User: The target is a lipocalin-like protein from a Chitinophaga species.

Target sequence: MPSNNSGQLENLRDPKSEQASVSKKEFATKEEFEELNWLEGTWVSIDSSGTLSKEEKWVRKDSYRYWLAGSRYTLSGKDSINKRTFDLFLEGEIMYAVPVDNSKWPIIYHLSYLSNNGFILEKPDYAFPSKIVYGRTGTRLRVTLSGSGRTESYLFERKGR

Starting minibinder: MSEEQRDEALEVLARLLARAKAEGMSGKEVEEVVRNSPLSQNYDQWSDEDKGDLEDRVERRLR

This is the structural model for those sequences.
Amino acid sequence: MPSNNSGQLENLRDPKSEQASVSKKEFATKEEFEELNWLEGTWVSIDSSGTLSKEEKWVRKDSYRYWLAGSRYTLSGKDSINKRTFDLFLEGEIMYAVPVDNSKWPIIYHLSYLSNNGFILEKPDYAFPSKIVYGRTGTRLRVTLSGSGRTESYLFERKGR
Amino acid sequence: MSEEQRDEALEVLARLLARAKAEGMSGKEVEEVVRNSPLSQNYDQWSDEDKGDLEDRVERRLR
């Protein structure tokens, strides 16, 4: 039952392969940002042993403007390690900010593609990742990081209720 | 690298704040936008130089 889903996983990796109507955006609307609302919640990866390995959580902020705050952890028993944080937000355009150690200024990725089931973030002058793809099919989410000939993917399932 | 990240963040903020001011947002409303932006959540801890640079960029865009 699982192996013939690889074609769907490939579609999750590159939503551009669908005839999406959205191209790179210099300015976005609040309605367009709302197409990202499915991201809110908790997404859990599971290794082959069934042990949870990573968790990605997105929380909508109640503050000014459209802002989704994300975090990703590696789970080790009850402990969370290797925390990464990132912010996806609308301020004229849709952007994705990632903190950098020893810097008060984040790295900024810009949205280059948006559909109702996925989006692509790009920073072309960065070595890795220079491209980040979020692709959803139902309750599954694939996040693909690529750049400089390298690819790294995470497959998540939406945490129940 | 760090200087490039700073310049990009300041330019994005300046563009958005200049639009907000041009649309009639008050100075207090603009300050709230800065303090609630993912790019400037630590604004109160910015140096006077960084804050001044942002103000200069905004002013240039409003001309």

All structures and outcomes here are model predictions, with no experimental test behind them.

What do the binder replacements R6I, A9F and W46V do?

Advisor: Predicted affinity falls, so the starting design remains the parent. In helix 1, Ile6 still touches the target's Trp105 and Phe9 extends to Pro106, but the small Val46, in a loop, loses the contact Trp46 makes with Trp105. Binder Leu39 also leaves target Phe89 and Ile108. Poorer nonpolar packing may explain the drop.

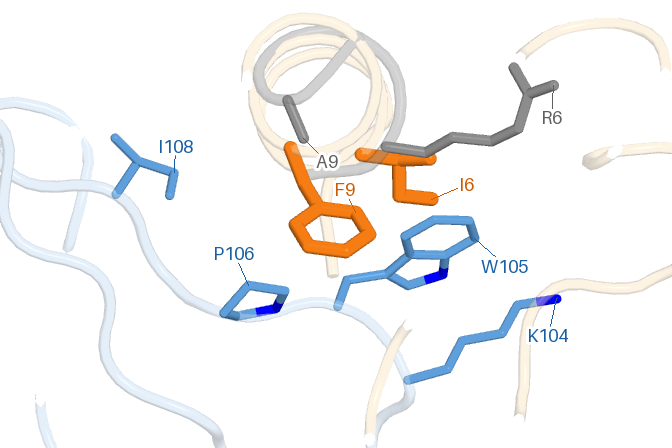
A9F and R6I near target Trp105 and Pro106, with old side chains gray, new ones orange and target residues blue. Each close-up shows one of several predicted models, with close polar atoms joined by dashes; the description keeps to bonds found in a majority of the models.

User: How about R15G with L16H, in helix 1?

Advisor: The pair is predicted to be tolerated, with no gain, so the parent stays. Gly15 gives up the salt bridge to target Glu93, while His16 touches Glu91 as leucine does. That bridge appears dispensable here.

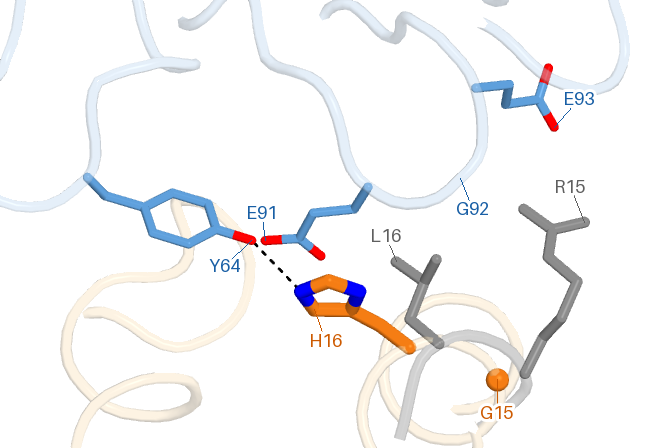
L16H and R15G beside target Glu91 and Glu93.

User: And Q5S, Q41R and D50F?

Advisor: These are predicted to be damaging and are dropped. The mutant has no reliable binding geometry. In the parent, Gln5 (helix 1) meets target Ile107, Gln41 (helix 3) meets Trp67, and Asp50 (helix 4) pairs with Lys104. Phenylalanine cannot form that salt bridge, though no single replacement can be blamed.

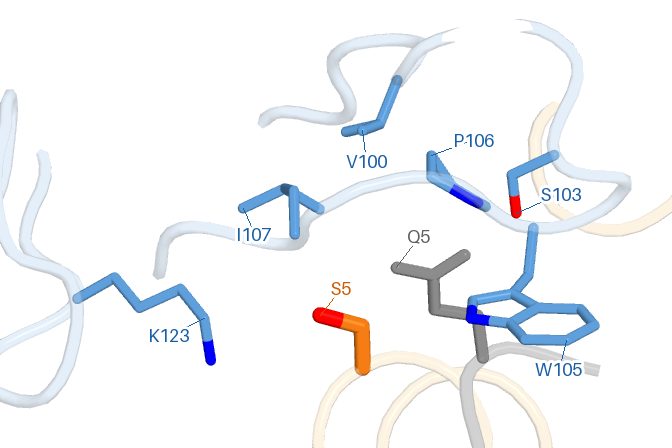
Q5S near target Trp105 and Ile107.

User: What happens with S37K, P38M and Q41Y?

Advisor: Predicted affinity is about level, and the parent stands. The binder shifts position. In the loop after helix 2, Lys37 gains a salt bridge to target Asp87, but Met38 loses proline's contacts with Trp67, Asp87 and Phe89. Tyr41 moves from Trp67 to Pro99 and Pro106. Gains and losses seem to cancel.

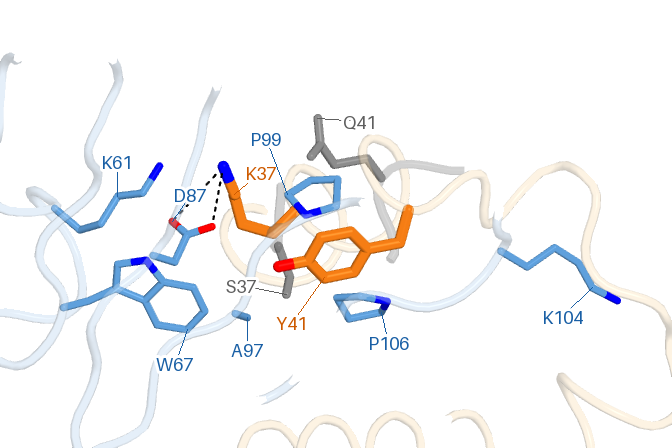
Q41Y and S37K near target Asp87, Pro99 and Pro106, with the old binder overlaid on the new pose.

User: What about V12L, R15M and L16K in helix 1?

Advisor: They are predicted to be neutral and are not kept. The longer Leu12 reaches target Ile108 as well as Met95. Met15 loses the Glu93 salt bridge while Lys16 forms one with Glu91, plausibly an even trade along this acidic loop.

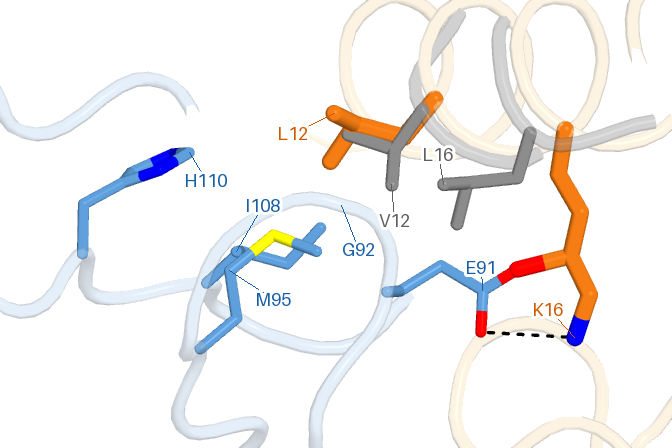
L16K and V12L near target Glu91, Met95 and Ile108.

User: How do S37V, W46Y and D50E fare?

Advisor: This mutant is predicted to be advantageous and becomes the parent. Ser37 has no steady contact, whereas Val37 rests against the target's Tyr64 and Trp67. Tyr46 preserves the contact with Trp105, and Glu50 keeps both Trp105 and the Lys104 salt bridge. A nonpolar group beside aromatic rings is a plausible source of the gain, but it is not isolated.

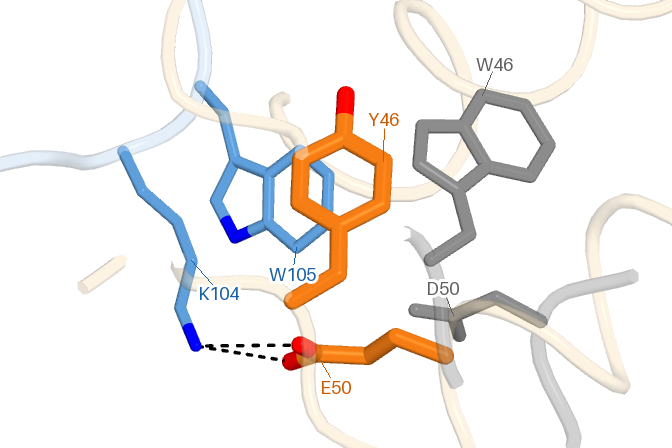
D50E and W46Y beside target Lys104 and Trp105.

User: What do Q41R and N42Y do in helix 3?

Advisor: Predicted affinity rises sharply, and both are carried into the new parent. Gln41 hydrogen-bonds to target Thr85 and touches Pro99, while Arg41 simply lies against Thr85. Tyr42 trades asparagine's hydrogen bond to the Lys104 backbone for contact with both Lys104 and Pro106. Aromatic rings sit well on proline, so broader packing may outweigh the lost hydrogen bonds, though the credit belongs to the pair.

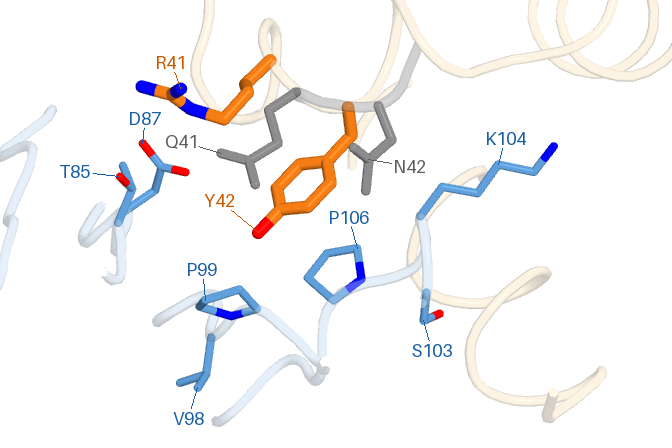
N42Y and Q41R near target Thr85, Lys104 and Pro106.

User: And V12L with P38E?

Advisor: The combination is predicted to be severely damaging and is discarded. Leu12 adds target Ile108 to Phe89 and Met95. Glu38 abandons proline's aromatic partners, Tyr64, Trp67 and Phe89, for Thr85, Asp87 and Pro99. Despite new hydrogen bonds, this puts one acid beside another. Since Leu12 appears in an earlier tolerated mutant, Glu38 is the likelier cause.

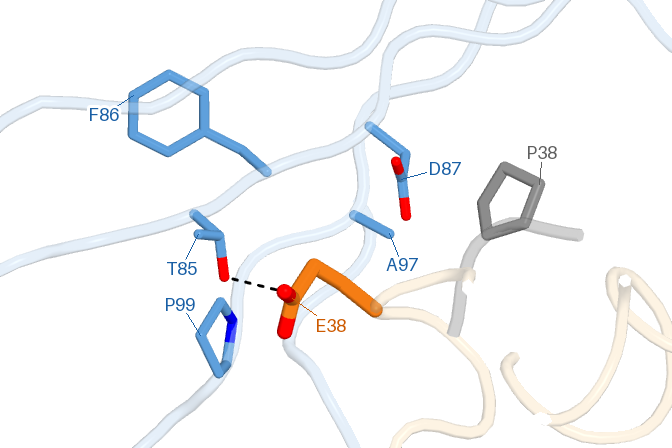
P38E near target Thr85, Asp87 and Pro99, with the old binder overlaid on the new pose.

User: What about Y46M and E50D?

Advisor: Both together are predicted to be tolerated, leaving the parent in place. Met46 still touches target Trp105, and Asp50 retains that contact and the Lys104 salt bridge. A long nonpolar side chain and a shorter acid apparently suffice.

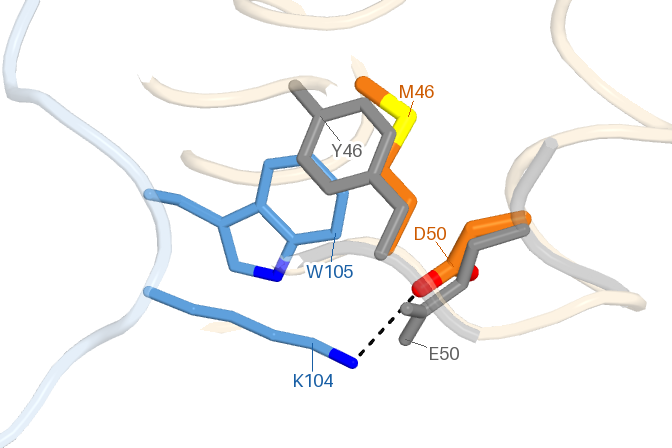
E50D and Y46M beside target Lys104 and Trp105.

User: How do R6I, A9M and E50Y compare?

Advisor: Predicted affinity falls steeply, so they are left behind. Met9 contacts target Trp105 in place of Pro106, but Ile6 and Tyr50 both lose Trp105, and the Lys104 salt bridge goes. Binder Gln5 and Glu8 also lose their hydrogen bonds to the Trp105 backbone and His110. The start of helix 1 seems to be unseated.

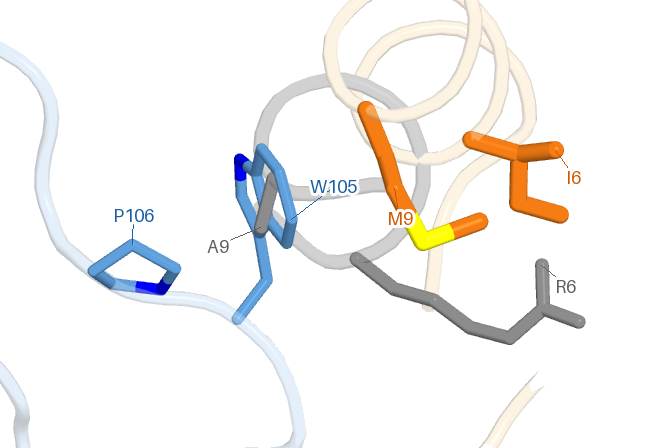
A9M and R6I near target Trp105 and Pro106.

User: What follows from L10M and V37F?

Advisor: A large loss of affinity is predicted, and the parent stays. Met10, in helix 1, touches target Trp105 just as leucine does. Val37 only grazes Tyr64 and Trp67 in this parent, and Phe37 meets Arg65 instead. The ring may be too bulky there, but the contacts do not explain so large a drop.

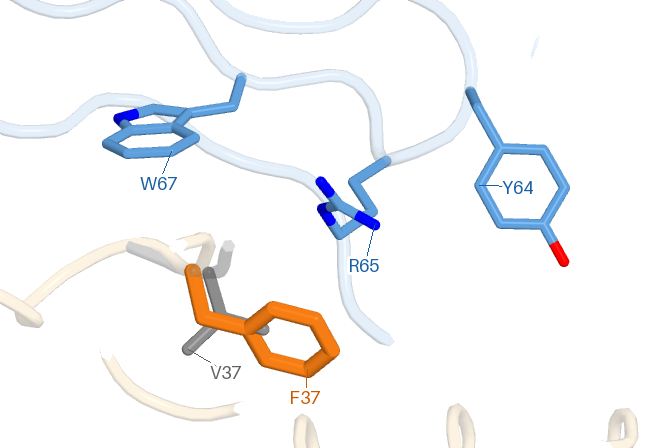
V37F near target Tyr64, Arg65 and Trp67.

User: And L16I with V37A?

Advisor: This pair is predicted to be damaging and is not kept. Ile16 retains target Tyr64 and Glu91 but loses Phe89, perhaps because it branches closer to the backbone. Ala37 still touches Tyr64. Elsewhere, binder Arg41 leaves Thr85 and Gln5 loses its hydrogen bond, so the cost may be spread out.

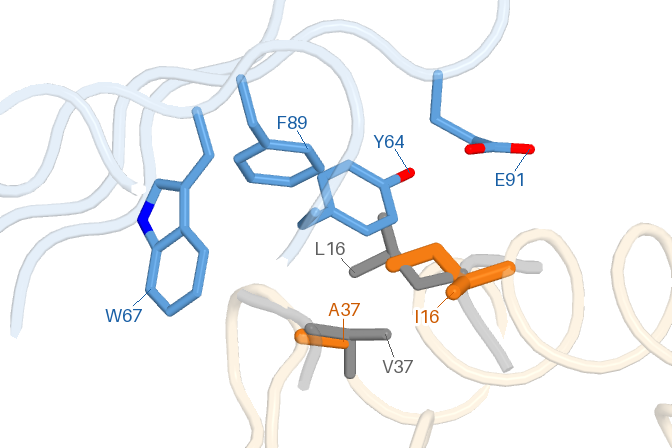
L16I and V37A near target Tyr64, Phe89 and Glu91.

User: What do Q5E, V12R and N36G do?

Advisor: Predicted affinity drops heavily, and the parent is retained. The model finds no dependable placement. In the parent, Gln5 hydrogen-bonds to the target's Trp105 backbone, Val12 sits against Phe89 and Met95, and Asn36, in helix 2, only brushes the surface. Arg12 would bring charge into a nonpolar patch, a plausible problem.

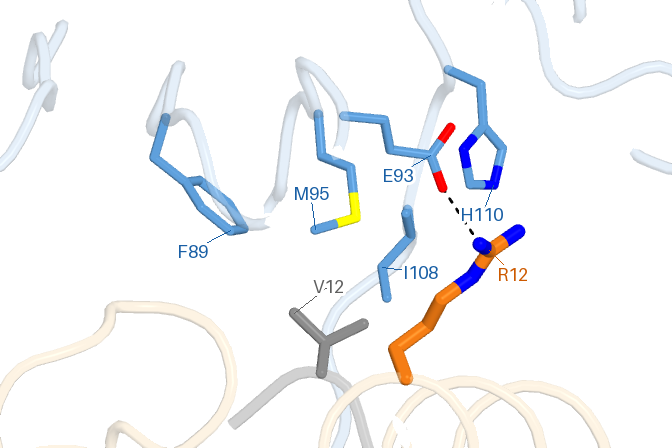
V12R near target Phe89 and Met95.

User: How about E4R, R6V and R15K, all in helix 1?

Advisor: They are predicted to be strongly damaging and are dropped. Arg4 gains a salt bridge to target Asp125, and Val6 keeps Trp105. Lys15 touches Glu91 but loses arginine's hydrogen bond to its backbone and the bridge to Glu93. Earlier mutants tolerate losing Arg15, so this may not be the whole cause. Binder Leu16 and Pro38 also come away from target Tyr64.

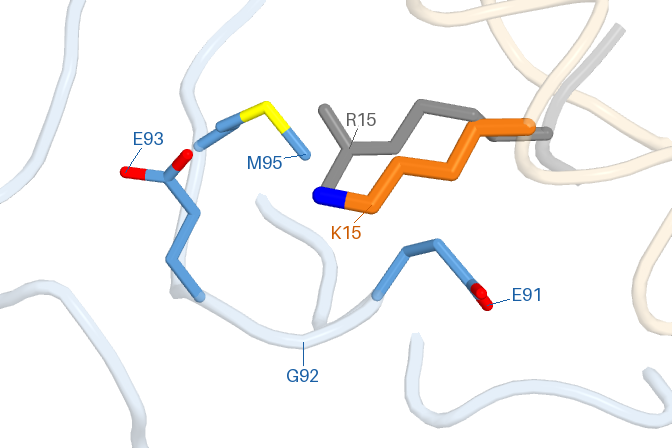
R15K beside target Glu91 and Glu93.

User: What happens with E8D and Y42L?

Advisor: Predicted affinity falls far below the parent's, so neither is kept. In helix 1, the shorter Asp8 preserves the salt bridge to target Lys123 but loses Ile108 and the hydrogen bond to His110. Leu42 keeps Lys104 but loses Pro106. Both positions appear to need their reach, although the effects cannot be separated.

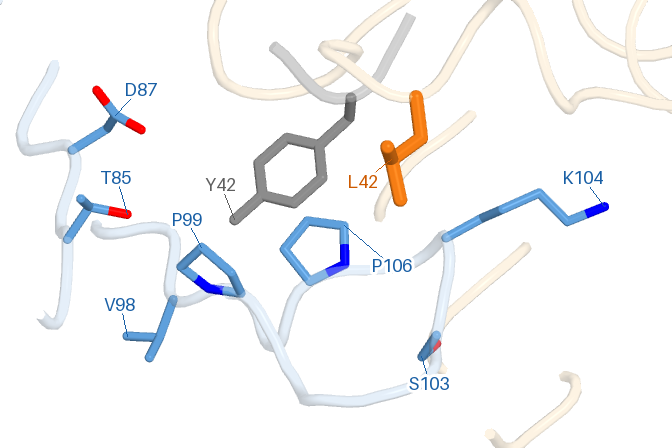
Y42L near target Lys104 and Pro106.

User: And E8I, V12Y and Q45D?

Advisor: The trio is predicted to be very damaging and is set aside. No trustworthy complex emerges. Ile8 cannot make glutamate's polar links to target His110 and Lys123, and Tyr12 may crowd Phe89 and Met95. Asp45 shortens a helix 3 side chain that lies against target Lys104.

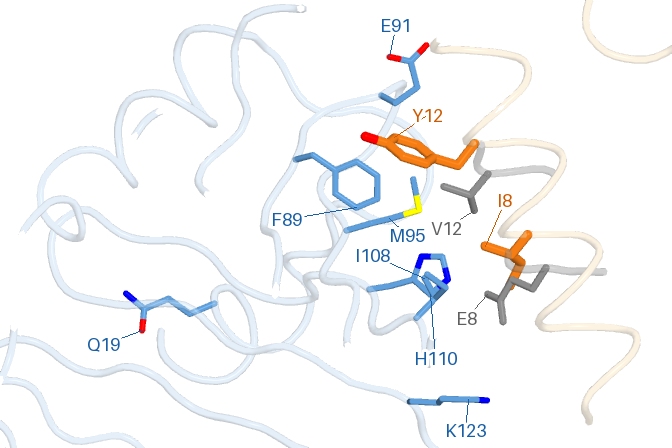
E8I and V12Y near target Phe89, Met95, His110 and Lys123.

User: What about R6Y with L10E?

Advisor: Here predicted affinity falls greatly, and the parent stays. The binder's position is left uncertain. Both original residues lie against target Trp105, and swapping leucine for a charged glutamate probably suits that ring poorly, though Tyr6 may contribute.

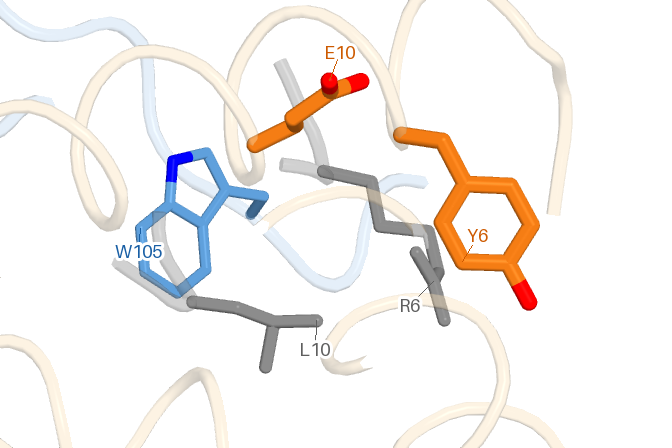
R6Y and L10E beside target Trp105.

User: How do K21M, Y46M and E50D fare?

Advisor: Predicted affinity is essentially unchanged, as is the parent. Met46 and Asp50 again maintain the contacts around target Lys104 and Trp105. Position 21, in helix 1, has no steady target contact with either side chain, and comparison with the earlier pair suggests K21M matters little.

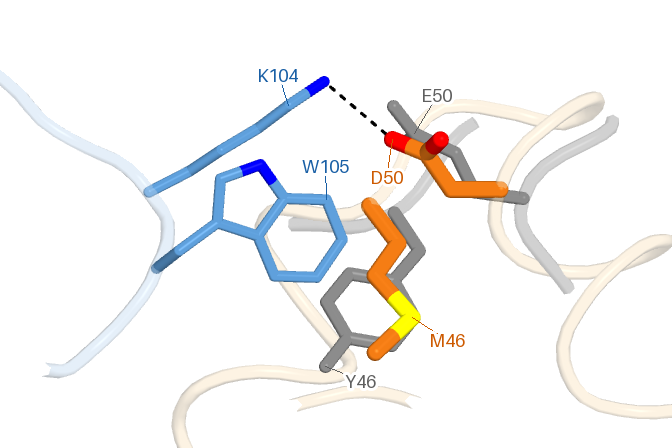
E50D and Y46M next to target Lys104 and Trp105.

User: What do L10T, V12E and Y46V do?

Advisor: They are predicted to be highly damaging and are not carried forward. The mutant has no convincing bound arrangement. Thr10 and Val46 shrink side chains that cover target Trp105, while Glu12 would place a charge against Phe89 and Met95. Both nonpolar patches probably suffer.

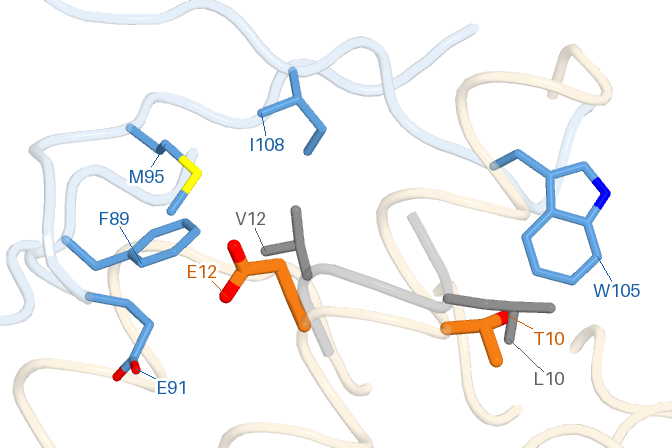
V12E and L10T near target Phe89, Met95 and Trp105, with the mutant overlaid on the parent's pose.

User: Which design is best overall, and what does this target want from a binder?

Advisor: The best carries S37V, Q41R, N42Y, W46Y and D50E. Its predicted affinity is far above the starting design's, and its interface is modelled with confidence.

Final sequence: MSEEQRDEALEVLARLLARAKAEGMSGKEVEEVVRNVPLSRYYDQYSDEEKGDLEDRVERRLR

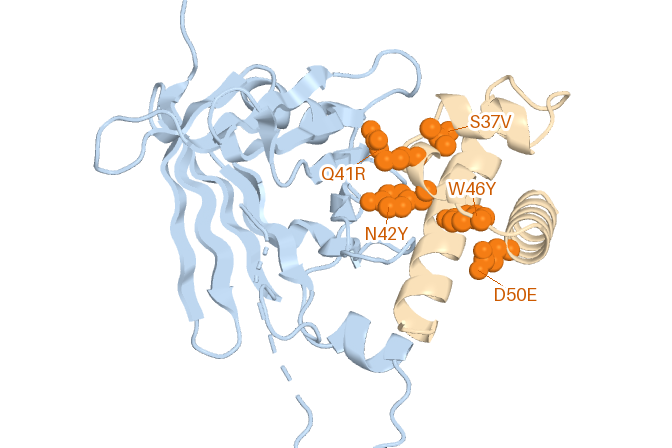
The final complex, with the target pale blue, the binder pale orange and the replaced side chains as orange spheres.

The predictions favor surrounding target Trp105 with binder Arg6, Leu10 and an aromatic or methionine at 46, plus an acid at 50 for target Lys104. They favor Tyr42 against target Lys104 and Pro106, together with Arg41 at Thr85. Target Phe89, Met95, Tyr64 and Trp67 suit modest nonpolar side chains, supplied by binder Val12, Leu16 and Pro38, with Val37 at the edge. Binder Gln5 provides a hydrogen bond to the Trp105 backbone, and Glu8 has the length to reach both His110 and Lys123.

Because the replacements come in groups, the cautions are inferences. The predictions argue against charge at binder positions 10 and 12, aromatic rings at 12, 37 or 50, an acid at 38, valine at 46 and shorter side chains at 8 and 42. They favor preserving this nonpolar packing over adding salt bridges around its rim.